# Redesigning a minibinder against a flavodoxin-like domain-containing protein

The target was a bacterial flavodoxin-like domain-containing protein.

Target sequence: MNVLIAYYSNEGSTAKVAEGLAQATGGTIRQLVDKRTAGPGSIVAALLGLGTRLVGPDYDVSGRDVVVLITPVWAGSPTPAINTFIARAPLRDKRVFFVSVGISPTNPRAIARLERRLKGRGALVVGHQEVLGRRPKMSDPAKGKESQGPTQPDLTDEQLVASGTALAGTLETALASLVNEAWS

Starting binder sequence: QSSWERLVYRFLRYFGLDEDEYEEAVREKGPNDVELAEKLYKIAKMLGDEDFAEEFRRFLERRR

Here is the predicted structure of the unmutated complex.
């Protein structure tokens, strides 16, 4: 199976998840590099559903059996880099699985936005998974202050890689379900 | 250039977004300035920018 893993990562959690998935699937990693340094403007762009300029992007998905998109969740939204990839890559009739990496176990707004955008591009969304990541370094203290009390220790690199490795099974199950439906 | 367009542009520029993001924001929302103003109000409140939040609130009040 030819897996392409396209991801954006600012603080490193998403990169570790992508690494684990690539190790388990033999998939190709394609990091999206945002030309804009992450900051409050990045949050504004994410909330408005805007894209960004990418550094040296590669939008080619030809020959891939599935494209996996992995994004942090910023204020309940996907990131601008992922928005640009969805807008520019030729995703019509491409199988897509997407992954959110956030501080909450569920990210319903981000999931809904990703699914809507992918379907609007003609992609065949085969499934999704929500994964926990570390708290973002660019947290805005004015937005409710991170230190409202004791916090749990952050996830280790090893835990994040393991989350990515576990996604391979979830992806295989999603793809196997499509094959069974086609033969029914 | 209307005072509304100047406000949106000032807000986006204040947060480091440029002409491309301004054009994308306007295009995505279409002609419904009220919907965009509601979004920008919520964003300004979330970021704790009470000056911009007040400007968007005043725009919304005039449209009611």
């Amino acid at each position: 199976m030819n897996v392409l893993i396209a991801y954006y990562s600012n603080e490193g959690s998403t990169a570790k998840v992508a690494e684990g998935l690539a190790q388990a699937t033999g998939g190709t990693i394609r990091q999206l590099v945002d030309k804009r340094t992450a900051g409050p403007g990045s949050i504004v762009a994410a909330l408005l559903g805007l894209g960004t300029r990418l550094v040296g992007p590669d939008y080619d998905v030809s020959g891939r059996d599935v494209v996996v998109l992995i994004t942090p969740v910023w204020a309940g939204s996907p990131t601008p880099a992922i928005n640009t990839f969805i807008a520019r890559a030729p995703l019509r009739d491409k199988r897509v699985f997407f992954v959110s990496v956030g501080i909450s176990p569920t990210n319903p707004r981000a999931i809904a936005r990703l699914e809507r955008r992918l379907k609007g591009r003609g992609a065949l969304v085969v499934g999704h998974q929500e994964v926990l990541g570390r708290r973002p370094k660019m947290s805005d203290p004015a937005k409710g202050k991170e230190s409202q009390g004791p916090t749990q220790p952050d996830l280790t690199d090893e835990q994040l890689v393991a989350s990515g490795t576990a996604l391979a099974g979830t992806l295989e199950t999603a793809l196997a379900s499509l094959v069974n439906e086609a033969w029914s | 250039q209307s005072s509304w367009e100047r406000l949106v542009y000032r807000f986006l520029r204040y947060f480091g977004l440029d002409e491309d993001e301004y054009e994308e924001a306007v295009r995505e929302k279409g002609p419904n300035d009220v919907e965009l103003a509601e979004k920008l109000y919520k964003i300004a409140k979330m970021l704790g920018d009470e000056d911009f939040a007040e400007e968007f609130r005043r725009f919304l009040e005039r449209r009611r």

All structures were predicted, and every outcome came from comparing those predictions rather than from measurement.

## Design 1: L17G and A25K

L17G and A25K in the binder were expected to lower affinity sharply, so the starting sequence remained the current lead. The binder's loop residue L17 had rested against target R36, G41 and V44, and its A25, in helix 2, against target L50. The variant could not be placed reliably. Lost hydrophobic bulk or a new charge beside a leucine could have been responsible.

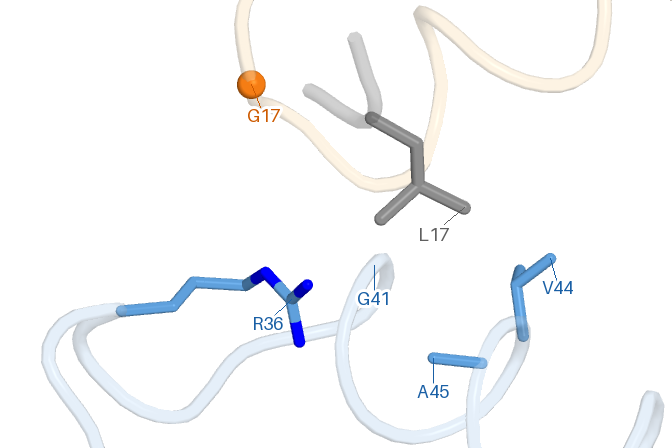
L17G overlaid on the earlier pose, with the old side chain gray, the new residue orange, and target R36, G41, V44 and A45 blue. These views use one predicted model apiece and draw its polar contacts as dashes; only those that persist from model to model count as bonds in the text.

## Design 2: F15Y and A25V

With F15Y and A25V, the binder was expected to bind more tightly, and both were kept. In helix 1, Y15 retained the contacts with target P40 and V44, while V25 stayed against target L50. Binder F11 gained a contact with target V44, and binder E24 lost its hydrogen bond to the target G51 backbone. Fuller packing may have helped, but neither change was tested alone.

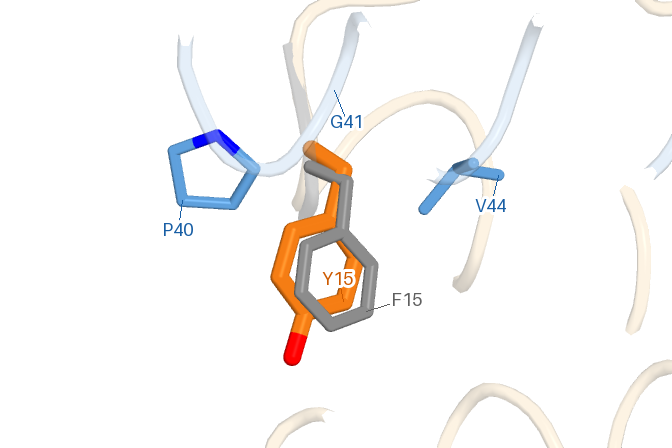
F15Y beside target P40, G41 and V44.

## Design 3: V25F

Taken on its own, V25F appeared to disfavor predicted binding and was dropped. The ring reached target L48 as well as L50, and binder L17 picked up target A45. However, binder D18 lost its salt bridge to target R53, and binder I43 lost target V44. The larger side chain may have displaced these other contacts.

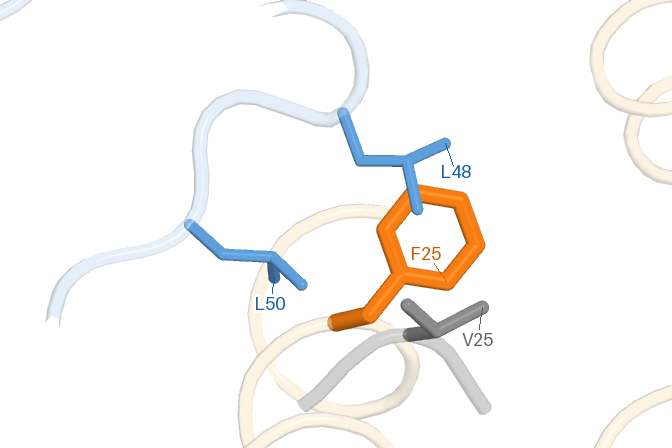
V25F beside target L48 and L50.

## Design 4: D18M and E24L

Relative to the current lead, D18M with E24L reduced predicted binding and was set aside. The binder's loop residue D18 had formed a salt bridge with target R53, which methionine only grazed. In helix 2, E24 had lain against target L50, whereas leucine merely brushed G51. Either loss could have mattered.

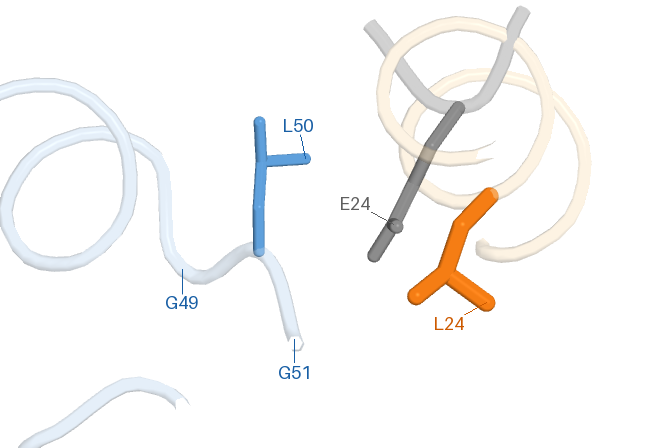
E24L beside target G49, L50 and G51.

## Design 5: E21D

The modelled interface with E21D was likely better than that of the current lead, and the change was carried forward. This helix 2 residue kept its salt bridge to target R36 but gave up contact with L50. The shorter side chain may have positioned its charge more favorably, though the contacts alone did not explain the gain.

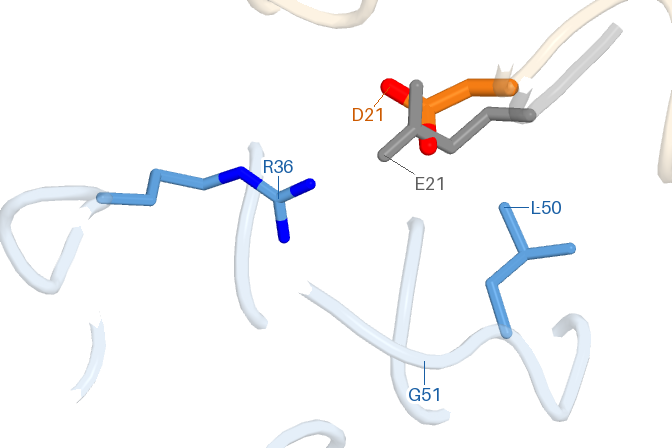
E21D beside target R36, L50 and G51.

## Design 6: Y15T and L17Y

Y15T and L17Y were expected to lower affinity greatly and were discarded. Binder Y15 had covered target P40 and V44, and binder L17 had met R36 and V44. No dependable arrangement emerged for the variant. Threonine may have been too small, or tyrosine too bulky for the loop.

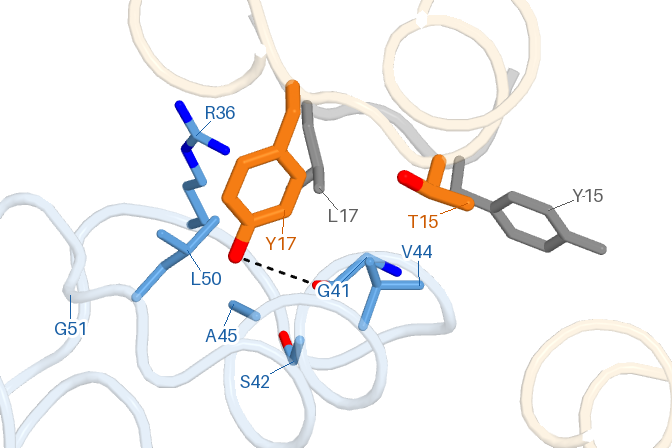
L17Y and Y15T near target R36, G41, V44, A45 and L50.

## Design 7: D18L and L47Y

With D18L and L47Y, the binder was expected to bind far less tightly, and neither was kept. Leucine could not replace the salt bridge from binder D18 to target R53. Binder L47, in helix 3, had lightly touched target P40, I43 and V44, where a rigid ring might not have fitted. The complex was too uncertain to show new contacts.

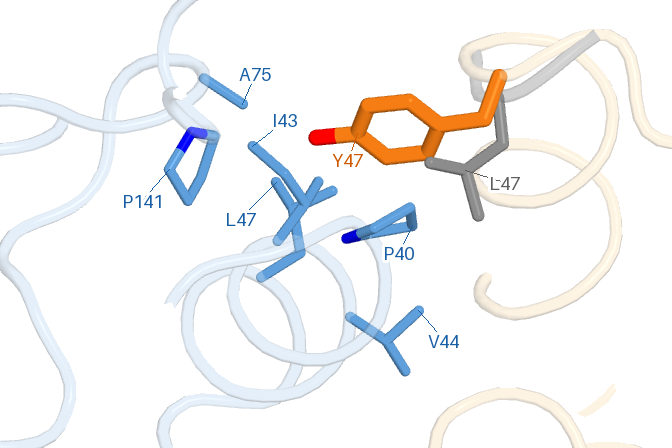
L47Y overlaid on the earlier pose, near target P40, I43, V44 and P141.

## Design 8: F11Y and L47A

Taken together, F11Y and L47A appeared to disfavor modelled binding strongly, leaving the current lead in place. Binder F11, in helix 1, had leaned on target V44, and binder L47 had skimmed the same patch. The variant had no reliable binding position, perhaps because of the added hydroxyl or the lost hydrophobic surface.

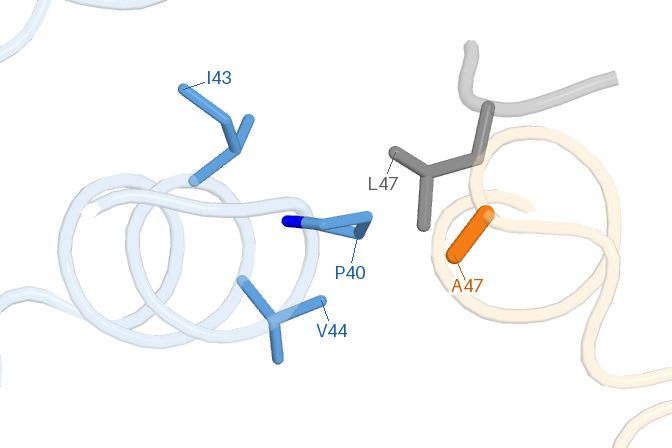
L47A beside target P40, I43 and V44.

## Design 9: E28R and I43E

E28R with I43E greatly reduced predicted binding and was rejected. In helix 2, R28 replaced a faint contact with target G49 by a hydrogen bond to the L48 backbone. In helix 3, binder I43 had nestled among target V44, L47 and L48, but glutamate retained only L47. Binder F11 also lost target V44, while binder L17 gained G41. A charge on this hydrophobic patch was a plausible cause, though not an isolated one.

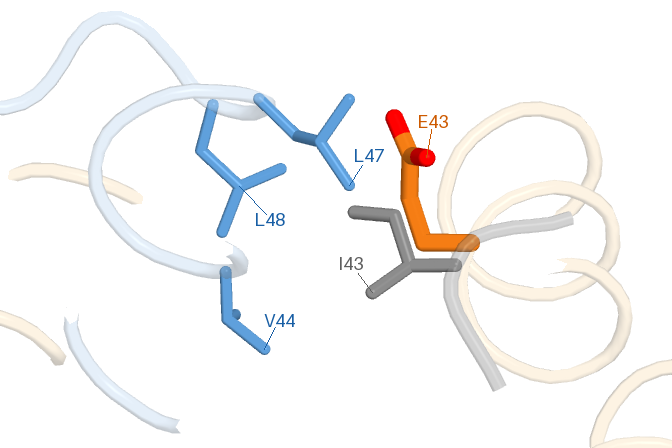
I43E beside target V44, L47 and L48.

## Design 10: Y15Q and L17Y

The computed interface for Y15Q with L17Y was likely far worse than that of the current lead, which was retained. The earlier packing against target P40, V44 and R36 gave way to an uncertain placement. L17Y was shared with design 6, but both designs also removed the binder's Y15 ring, so the cause stayed unresolved.

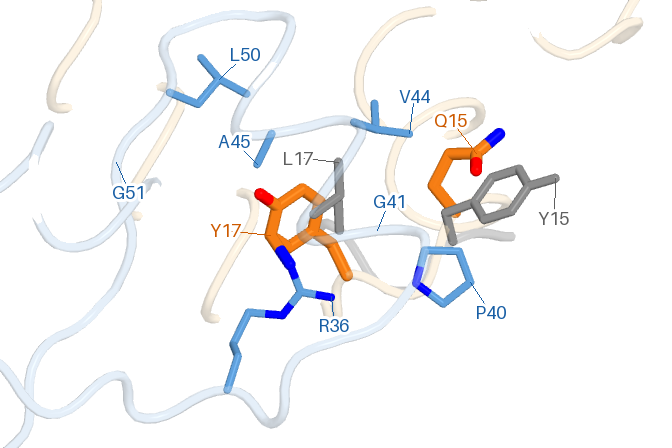
L17Y and Y15Q near target R36, P40, G41 and V44.

## Design 11: I43T

I43T in the binder was expected to lower affinity and was not adopted. Threonine still met target V44 and L47 but no longer reached L48, and the binder's D18 salt bridge disappeared. New contacts from binder L17 to target G41 and binder E24 to the target G51 backbone apparently did not compensate. In line with design 9, the position seemed to prefer hydrophobic bulk.

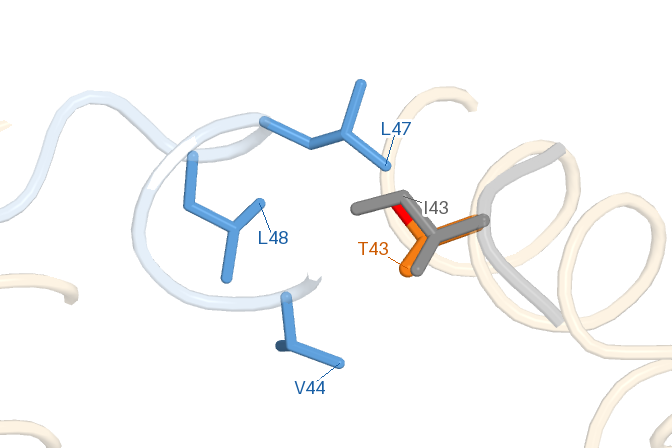
I43T beside target V44, L47 and L48.

## Design 12: E28Q

On its own, E28Q appeared to favor predicted binding, and it joined the current lead. Glutamate had grazed target G49, while glutamine lightly touched L48, G49 and L50. A neutral amide, able to donate hydrogen bonds, may have suited the nearby backbone carbonyls better than an acid.

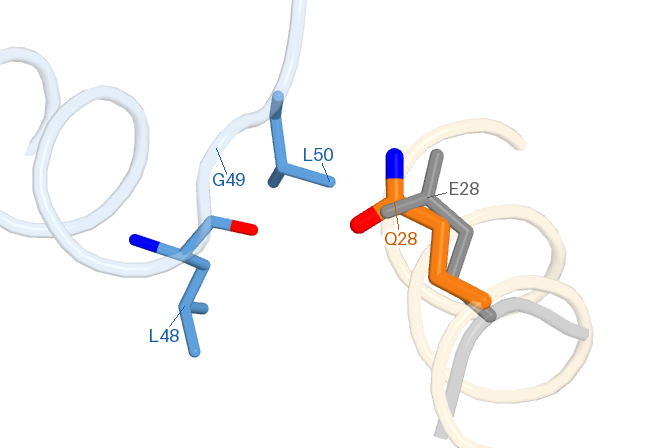
E28Q beside target L48, G49 and L50.

## Design 13: E19R and L47M

Relative to the current lead, E19R with L47M improved predicted binding, and both were kept. Binder L47 had by then settled against target I43, whereas methionine spanned target P40, I43, V44 and P141. Binder F11 lost target V44. Position 19, in helix 2, made no consistent target contact in either form. Methionine's flexible reach offered an explanation, but a contribution from the charge reversal could not be excluded.

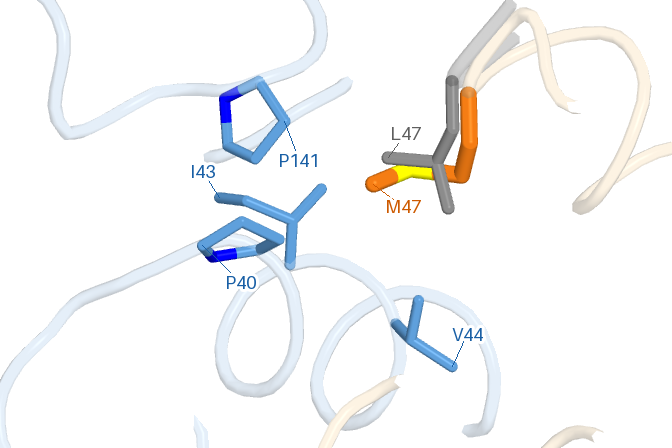
L47M beside target P40, I43, V44 and P141.

## Design 14: K39F and M47L

With K39F and M47L, the binder was expected to bind much less tightly, and both were dropped. In helix 3, F39 added target L47 to the L48 contact that lysine had made. The restored binder L47 only brushed target V44, which binder I43 also lost. This fitted a role for methionine, although the new ring might also have disturbed the packing.

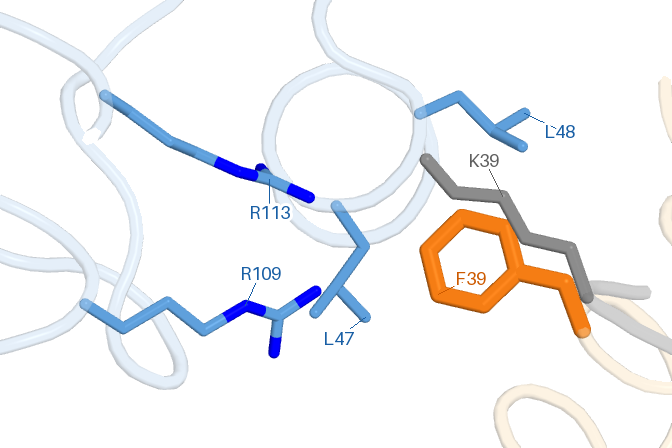
K39F beside target L47, L48, R109 and R113.

## Design 15: K39I

The modelled interface with K39I was likely about equal to that of the current lead, so lysine stayed. Lysine had lain against target L48, which isoleucine scarcely reached. Neither that contact nor the positive charge seemed essential.

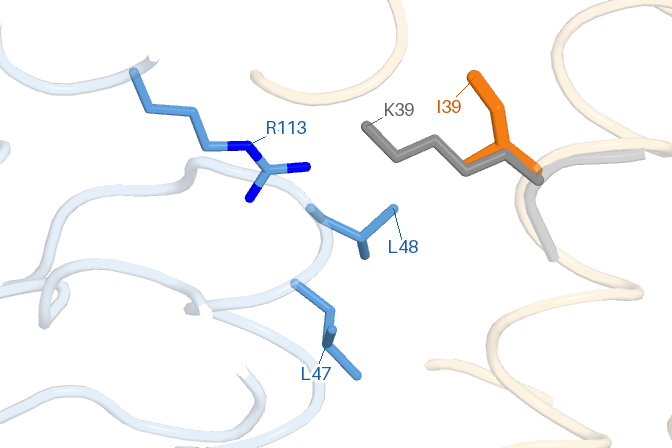
K39I beside target L47, L48 and R113.

## The final design

Design 13 was the best overall, carrying F15Y, E19R, E21D, A25V, E28Q and L47M. It was predicted to bind far better than the starting binder, with a confidently modelled interface.

Final binder sequence: QSSWERLVYRFLRYYGLDRDDYEEVVRQKGPNDVELAEKLYKIAKMMGDEDFAEEFRRFLERRR

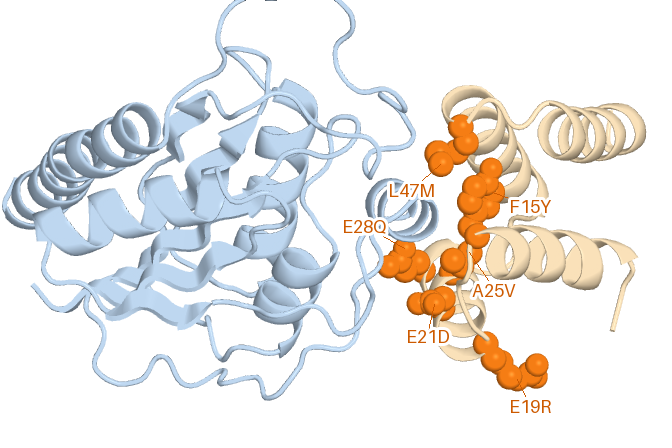
The final complex, with the target pale blue, the binder pale orange and the changed side chains as orange spheres.

## What this target wants from a binder

The predictions favored hydrophobic coverage of the target helix bearing P40, I43, V44, L47 and L48. The binder supplied it through aromatic Y15, aliphatic L17, L40 and I43, and flexible M46 and M47. Beside that patch, binder V25 and E24 covered target L50, and neutral Q28 hydrogen-bonded to the target G49 backbone. Acidic binder residues met the target's arginines: D18 and D20 paired with R53, and D21, preferred over glutamate, with R36.

The predictions argued against a bulky ring at binder position 25 and polar side chains at 43. Less certainly, because those changes came in pairs, they discouraged replacing binder L17, removing the ring at 15 or the acid at 18, and placing a very small or aromatic residue at 47.